# Changing a minibinder against SdhE

The target is FAD assembly factor SdhE from Alphaproteobacteria.

Target sequence: MAGHMNRELLLKEVKYRASYRGTLELDNVCRSLLPHLESLDDAELAAIAELLQQGENHLMSWLVEGGDVPEEWQLQVGLVRHFFKNRDKAVA

Starting binder sequence: NRFIELLRRVRDESDEDIVEELKRMGDNPGEKGVFRDFLREYGSIFDSEDISNIRIAFRVIINPGKYSDKQRDLAARVLARIAIDILDEYERRQ

Backbone model:
Amino acid sequence: MAGHMNRELLLKEVKYRASYRGTLELDNVCRSLLPHLESLDDAELAAIAELLQQGENHLMSWLVEGGDVPEEWQLQVGLVRHFFKNRDKAVA
Amino acid sequence: NRFIELLRRVRDESDEDIVEELKRMGDNPGEKGVFRDFLREYGSIFDSEDISNIRIAFRVIINPGKYSDKQRDLAARVLARIAIDILDEYERRQ
């Protein structure tokens, strides 16, 4: 029960942060997460939520412009980029 | 290749614990070559960004002394998602 409630809050947070970004390019990349949210486990959701809290300029650099990604964000950035590159494919 | 076999089981049966199995493989020094063999066979066929991210995930998984269990769990999940998609795309092209 407690784990389930925490997951619902994580889902809401990720949906919000993925849906409201400051540029069209970043918005498009982050929205690619939305079809996958129900398939992500709590650890993935929490890690993505933490990533999406980073500054807009950092996220633009890491997710859109191909800038160097700090080691602590490399896994999350790679996952979001993977979803974006495959956004026109069916969700497994 | 045991990694490929695991990916097929997770994809086809959906009841495998991919995270725990990948962590178990990463804890075993004798199985590090399995990850290298996967990259050798599939690395030139697919997007270099995906391959780079797979290498990052492998690095985290095979270094439990450097990375926390939470980080290794995340790495295992990310690895599986990307590698299954690559395997599916390769097999679809056949």
């Amino acid at each position: 029960m407690a784990g389930h409630m925490n997951r619902e809050l994580l889902l809401k947070e990720v949906k919000y942060r993925a849906s409201y970004r400051g540029t069209l390019e970043l918005d498009n990349v982050c929205r690619s997460l939305l079809p996958h949210l129900e398939s992500l486990d709590d650890a993935e959701l929490a890690a993505i939520a933490e990533l999406l809290q980073q500054g807009e300029n950092h996220l633009m650099s890491w997710l859109v412009e191909g800038g160097d990604v700090p080691e602590e964000w490399q896994l999350q950035v790679g996952l979001v980029r993977h979803f974006f590159k495959n956004r026109d494919k069916a969700v497994a | 290749n045991r990694f490929i076999e695991l990916l097929r089981r997770v994809r086809d049966e959906s009841d495998e614990d991919i995270v725990e199995e990948l962590k178990r493989m990463g804890d075993n020094p004798g199985e590090k070559g399995v990850f290298r063999d996967f990259l050798r066979e599939y690395g030139s066929i697919f997007d270099s960004e995906d391959i780079s991210n797979i290498r990052i995930a492998f690095r985290v998984i095979i270094n439990p002394g450097k990375y926390s269990d939470k980080q290794r769990d995340l790495a295992a999940r990310v690895l599986a998602r990307i590698a299954i998609d690559i395997l599916d795309e390769y097999e679809r092209r056949q």

All structures and effects on binding described here are computed predictions, not laboratory measurements.

## Step 1: D47E/I82L

What is the expected effect of the binder changes D47E/I82L on binding?

Result: They are expected to diminish it. Binder loop residue 47 keeps its salt bridge to target K85, and L82 in binder helix 5 still rests against target H82. Elsewhere, binder D50 loses its hydrogen bond to target H82, binder V78 loses its packing against target L79, and binder R81 gives up a hydrogen bond to target S39 while gaining contact with F83. These conservative changes may shift their neighbors. The starting design remains the incumbent, the best design so far.

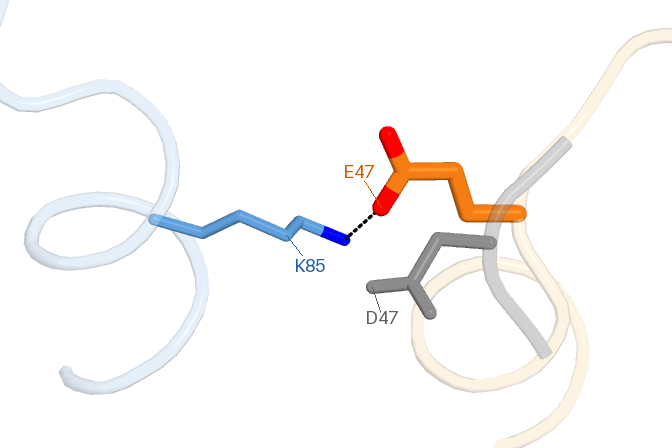
D47E beside target K85, with the old side chain in gray, the new one in orange and the target in blue. Throughout, dashed lines are the polar contacts of just the one model drawn; some don't hold up in repeat predictions, and the text doesn't count them.

## Step 2: I56R/I62V

Is predicted binding to the target worse or better with I56R/I62V?

Result: Neither; it is about the same. In binder helix 4, R56 lies against target Q74 as isoleucine does, plausibly through the hydrocarbon part of its side chain. Binder position 62 has no stable target contact in either form. Binder R59 loses its hydrogen bond to target Q74 at no apparent net cost. The incumbent stays.

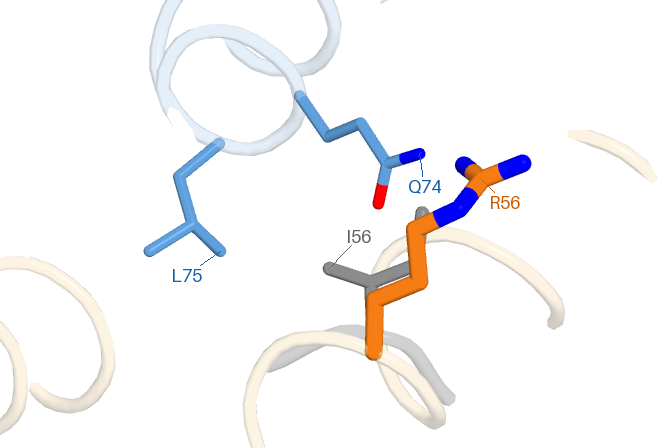
I56R with target Q74 and L75.

## Step 3: I56V

Would I56V be likely to compromise the binder's hold on the target?

Result: Unlikely; the predicted hold stays about the same. Valine is one carbon smaller than isoleucine but similarly branched and hydrophobic. It keeps the contact with target Q74 and also meets target L75, so the smaller side chain appears sufficient here. The change is not carried forward.

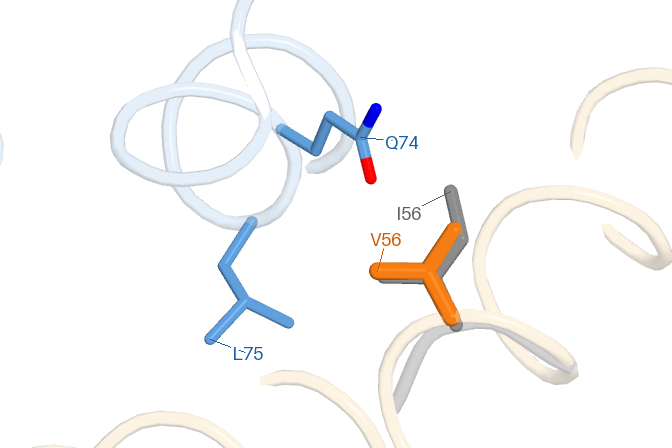
I56V next to target Q74 and L75.

## Step 4: Y67R/I82L

How is Y67R/I82L expected to affect binding?

Result: It is expected to have essentially no effect. At binder loop position 67, a salt bridge to target E71 replaces tyrosine's hydrogen bond, which may be an even exchange. Binder L82 maintains the contact with target H82, while binder R59 loses its hydrogen bond to target Q74. Neither change is kept.

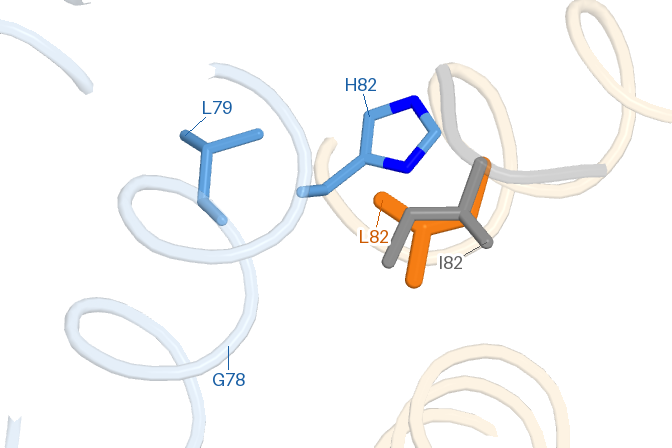
I82L with target G78, L79 and H82.

## Step 5: L74E/D85L

With L74E/D85L, is modelled binding worse or better?

Result: Far worse. In the incumbent's helix 5, L74 nestles among target E44, A47, L75 and Q76, while binder D85 touches and hydrogen-bonds to target H82. The variant cannot be placed reliably on the target, so its contacts are unknown. Glutamate would plausibly bury a charge in a partly hydrophobic patch beside the acidic target E44, and a leucine side chain cannot supply the hydrogen bond to target H82. Either change or both could be responsible, and both are discarded.

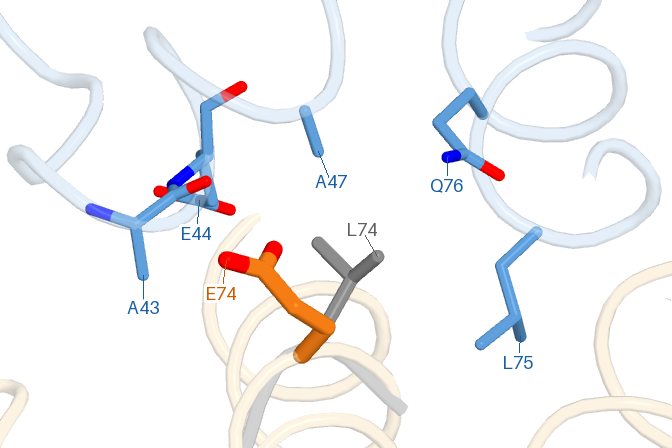
L74E laid onto the incumbent's pose, among target A43, E44, A47, L75 and Q76.

## Step 6: D50L/Q71R

Is D50L/Q71R likely to weaken the binder's hold?

Result: Unlikely; the hold is predicted to tighten. In binder helix 5, Q71 only grazes target L75. The longer arginine lies against that leucine and hydrogen-bonds to target Q76 and to the backbone of target E71 and E72. In binder helix 4, D50L removes a hydrogen bond to target H82 and a salt bridge to target K85, leaving no stable contact.

Binder Y67 also settles against target E71, though binder L74, V78 and D85 each lose some packing. Arginine's hydrogen-bond donors suit backbone carbonyls, but the changes arrive together and neither can take sole credit. Both enter the new incumbent.

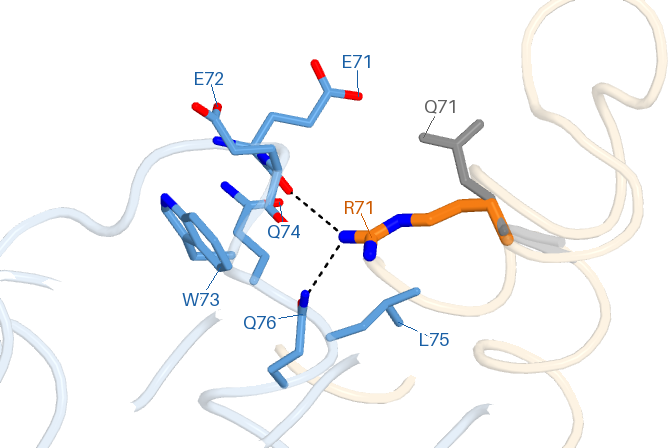
Q71R alongside target E71, E72, W73, Q74, L75 and Q76.

## Step 7: E20R/I56L

What effect on binding is expected from E20R/I56L?

Result: Binding is expected to diminish. Position 20 in binder helix 2 makes no lasting target contact before or after, and binder L56 meets target Q74 and L75 just as the incumbent's isoleucine does. The contacts do not explain the loss. The incumbent is retained.

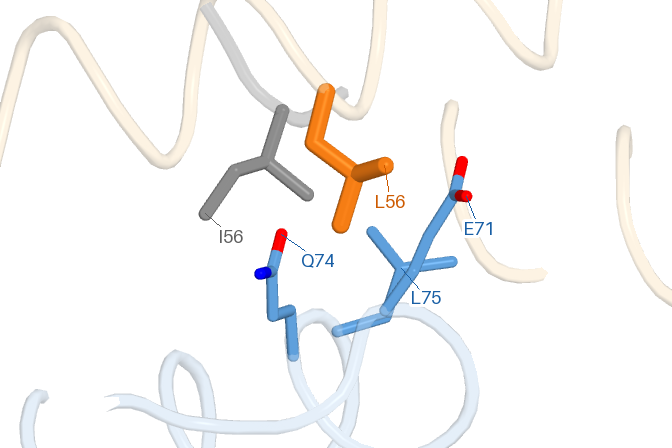
I56L with target E71, Q74 and L75.

## Step 8: E49F/V78Q

Does E49F/V78Q make predicted binding worse or better?

Result: Worse. In binder helix 4, E49 forms salt bridges with target R81 and K85; phenylalanine lies against them but cannot pair with their charges. In binder helix 5, V78 lightly brushes target L75 and L79, whereas glutamine presses against them and hydrogen-bonds to the backbone of target L75.

Binder K66 gains a salt bridge to target E71, but binder R81 loses contacts with target L79 and H82. The lost charge pairing at binder position 49, a polar amide between leucines, or both may explain the decline. Neither change is adopted.

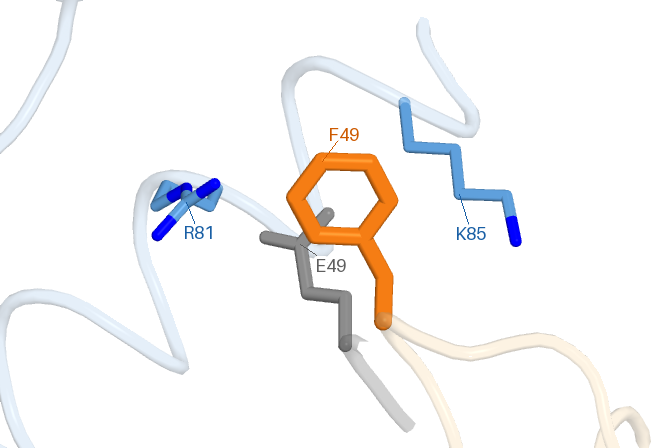
E49F beside target R81 and K85.

## Step 9: R81L/I82T

Would R81L/I82T be likely to loosen the binder's grip?

Result: Unlikely; the modelled grip is about the same. R81 in binder helix 5 makes a salt bridge to target E44 and backbone-mediated hydrogen bonds with target S39 and H82. Leucine gives these up, keeps the contact with target L79 and adds target L40. Binder T82 still touches target H82.

Binder R77 may compensate, since it leaves target D41 to engage target E44 and the S39 backbone. The incumbent stands.

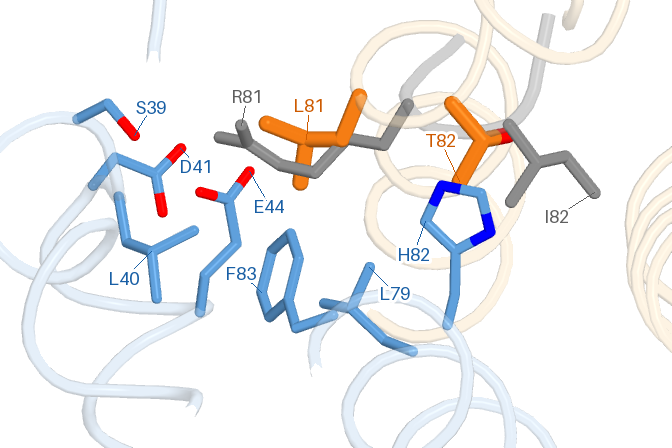
R81L/I82T with target S39, L40, D41, E44, L79, H82 and F83.

## Step 10: R81I

What is the binder change R81I expected to do to binding?

Result: It is expected to make no real difference. Isoleucine drops arginine's polar contacts and sits against the hydrophobic target L79 and F83. Binder R77 again picks up a salt bridge to target E44. Together with step 9, this suggests that hydrophobic contact is enough at binder position 81 when a neighbor supplies the charge. The change is not kept.

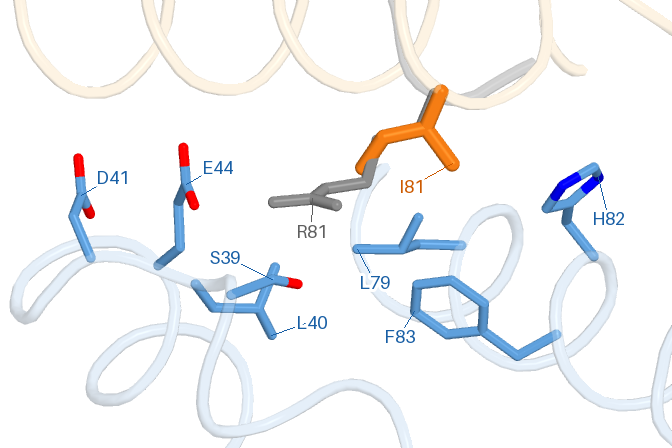
R81I amid target S39, L40, D41, E44, L79, H82 and F83.

## Step 11: R71K

Is computed binding worse or better with R71K?

Result: Neither; it is essentially unchanged. Lysine preserves the contact with target L75 and the hydrogen bond to the backbone of target E72, but loses those to target Q76 and the E71 backbone. Binder L74 regains contact with target A47. Arginine's full network therefore seems unnecessary, although R71 stays in the incumbent.

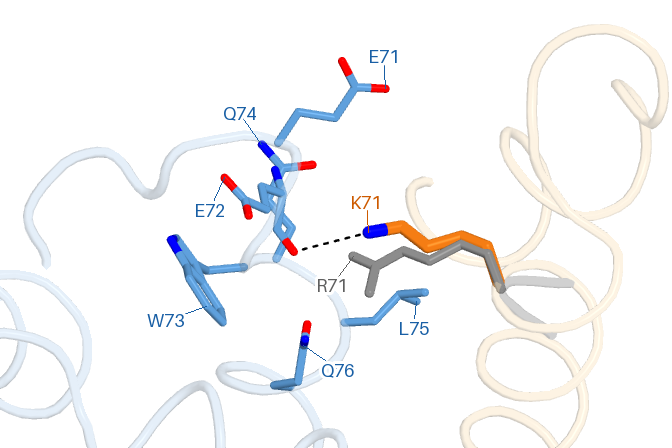
R71K along the target stretch from E71 to Q76.

## Step 12: I82V

Is I82V likely to compromise the hold on the target?

Result: Unlikely; the hold is predicted to stay much as it is. Valine rests against target H82 as isoleucine does, and no other contacts change. Isoleucine's extra carbon apparently contributes little. The incumbent keeps I82.

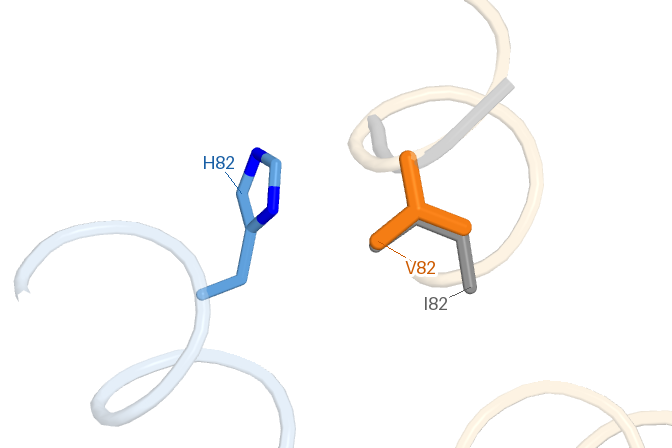
I82V next to target H82.

## Step 13: D15R

What is the expected effect of D15R on binding?

Result: It is expected to enhance binding. D15 in binder helix 2 has no stable contact with the target, whereas arginine forms salt bridges with target D41 and E44. A long, positive side chain in place of a short, negative one plausibly complements this acidic patch.

Nearby, binder L74 and R77 stop packing against target E44, while binder L74 gains target A47 and binder V78 gains target L75. Binder E16 ends up near the like-charged target D41, yet the net prediction improves. As the only change, D15R earns the credit and joins the incumbent.

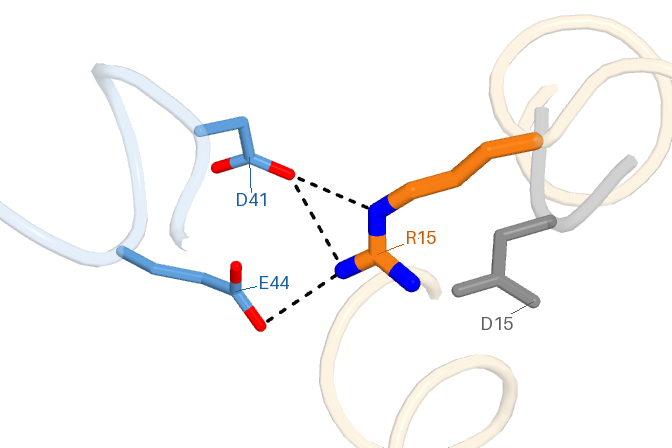
D15R with target D41 and E44.

## Step 14: Y67F

Is binding predicted to be worse or better with Y67F?

Result: Neither; it stays about level. Removing the hydroxyl from this binder loop residue removes its hydrogen bond to target E71, but the ring still leans on that glutamate. The bond seems to add little, perhaps because water can take its place. The incumbent retains Y67.

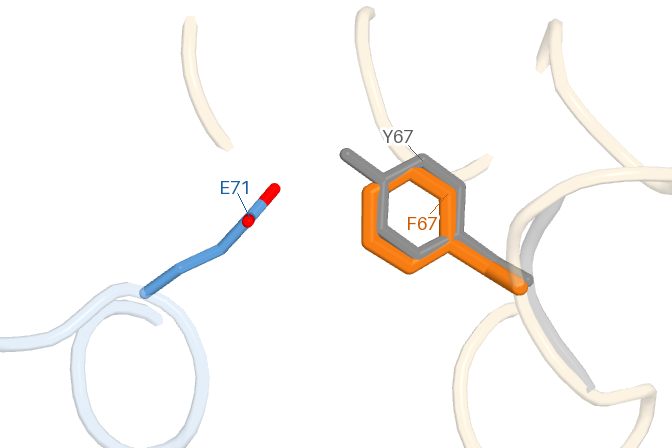
Y67F beside target E71.

## Step 15: I82L

Would I82L on its own be likely to weaken the hold?

Result: Unlikely; the computed hold is about the same. Leucine keeps the contact with target H82. Among the surrounding adjustments, binder D85 trades its hydrogen bond to target H82 for a salt bridge to target K89. This hints that the loss in step 1 involves D47E, although the incumbent has changed since then. I82L is not adopted.

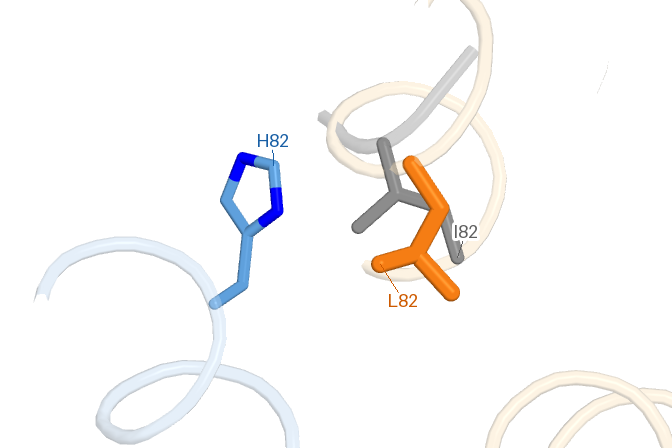
I82L against target H82.

## Step 16: A57M/I82L

How is binding expected to respond to A57M/I82L?

Result: It is expected to diminish. A57 in binder helix 4 only skims target L75, while methionine presses against it. Binder L82 still meets target H82. Although some contacts form elsewhere, binder I56 loses target L75 and binder L74 loses target Q76.

Because I82L alone is neutral on this same incumbent, the loss points to A57M, at least in this pairing. The larger side chain may crowd its neighbors around target L75. Both changes are dropped.

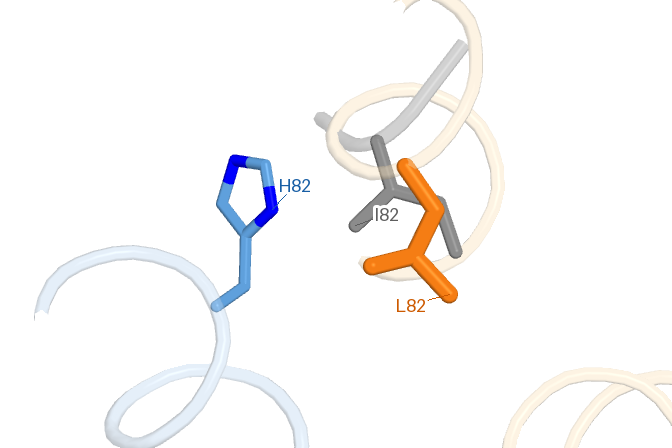
The I82L change of this pair, with target H82.

## Step 17: R71S

Does R71S leave modelled binding worse or better?

Result: Neither; it is about the same. Serine loses arginine's hydrogen bonds to target E71, E72 and Q76 and scarcely reaches target L75. New contacts may offset this: binder N53 hydrogen-bonds to the backbone of target G78, and binder K70 pairs with target E50.

Binder R71 thus appears dispensable in this incumbent, a further reason not to assign the gain in step 6 to Q71R alone. The incumbent is unchanged.

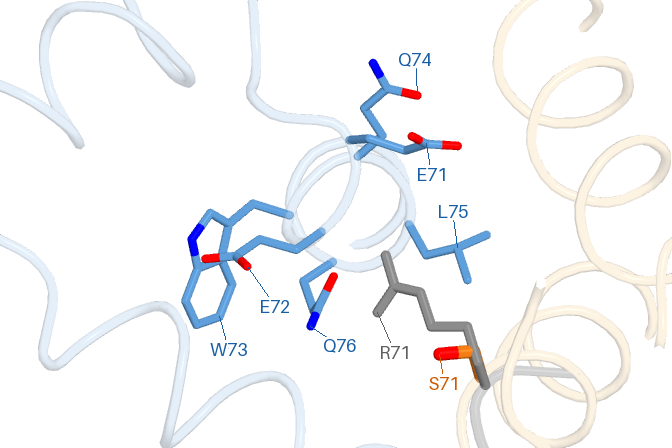
R71S with target residues E71 through Q76.

## Step 18: V78L

Would V78L be likely to compromise the binder's grip?

Result: Unlikely; the predicted grip remains about the same. Valine touches target L75, and the longer leucine also reaches target L79. Binder R15, L74 and R77 add packing around target D41 and E44, while binder D85 loses its hydrogen bond to target H82. The added contact brings no clear predicted benefit, and V78L is not carried forward.

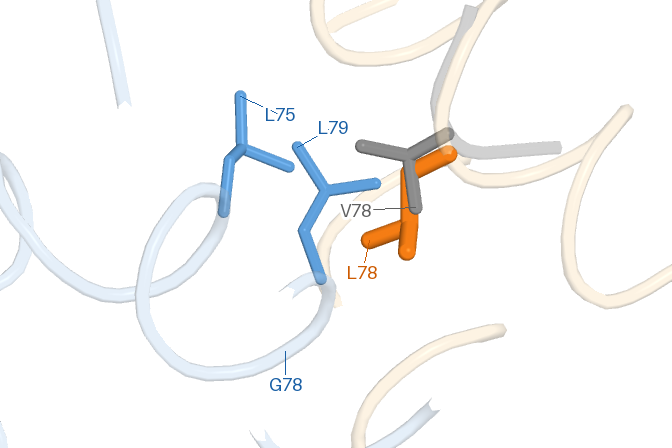
V78L with target L75, G78 and L79.

## The best design

The final incumbent carries D15R/D50L/Q71R. It is predicted to bind far better than the starting design, and its interface is modelled with confidence.

Final sequence: NRFIELLRRVRDESREDIVEELKRMGDNPGEKGVFRDFLREYGSIFDSELISNIRIAFRVIINPGKYSDKRRDLAARVLARIAIDILDEYERRQ

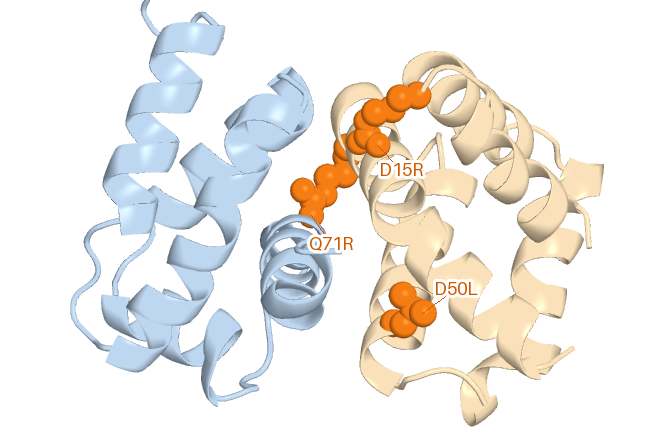
The final complex, with the target in pale blue, the binder in pale orange and the side chains changed by D15R/D50L/Q71R as orange spheres.

## What this target wants from a binder

The predictions favor a hydrophobic center around target L75, supplied by binder I56, L74, A75 and V78, with complementary charges on either side. Binder R15, R77 and R81 face the acidic target D41 and E44, and arginine at 15 gives the clearest single gain. Binder D47 and E49 face the basic target K85 and R81, while binder D85 hydrogen-bonds to target H82 and N86. Binder L50 and R71 are favored as a pair, with their separate contributions unresolved.

Several binder positions appear tolerant. Position 56 accepts valine, 67 phenylalanine, 71 lysine or serine, 78 leucine, 81 isoleucine, and 82 valine or leucine, each without a predicted gain.

The predictions disfavor added bulk at binder position 57. Paired changes also suggest caution about putting a polar residue at 78 or removing the acid at 49. Above all, they argue against putting an acid at 74 while making 85 hydrophobic, the combination with the largest predicted loss.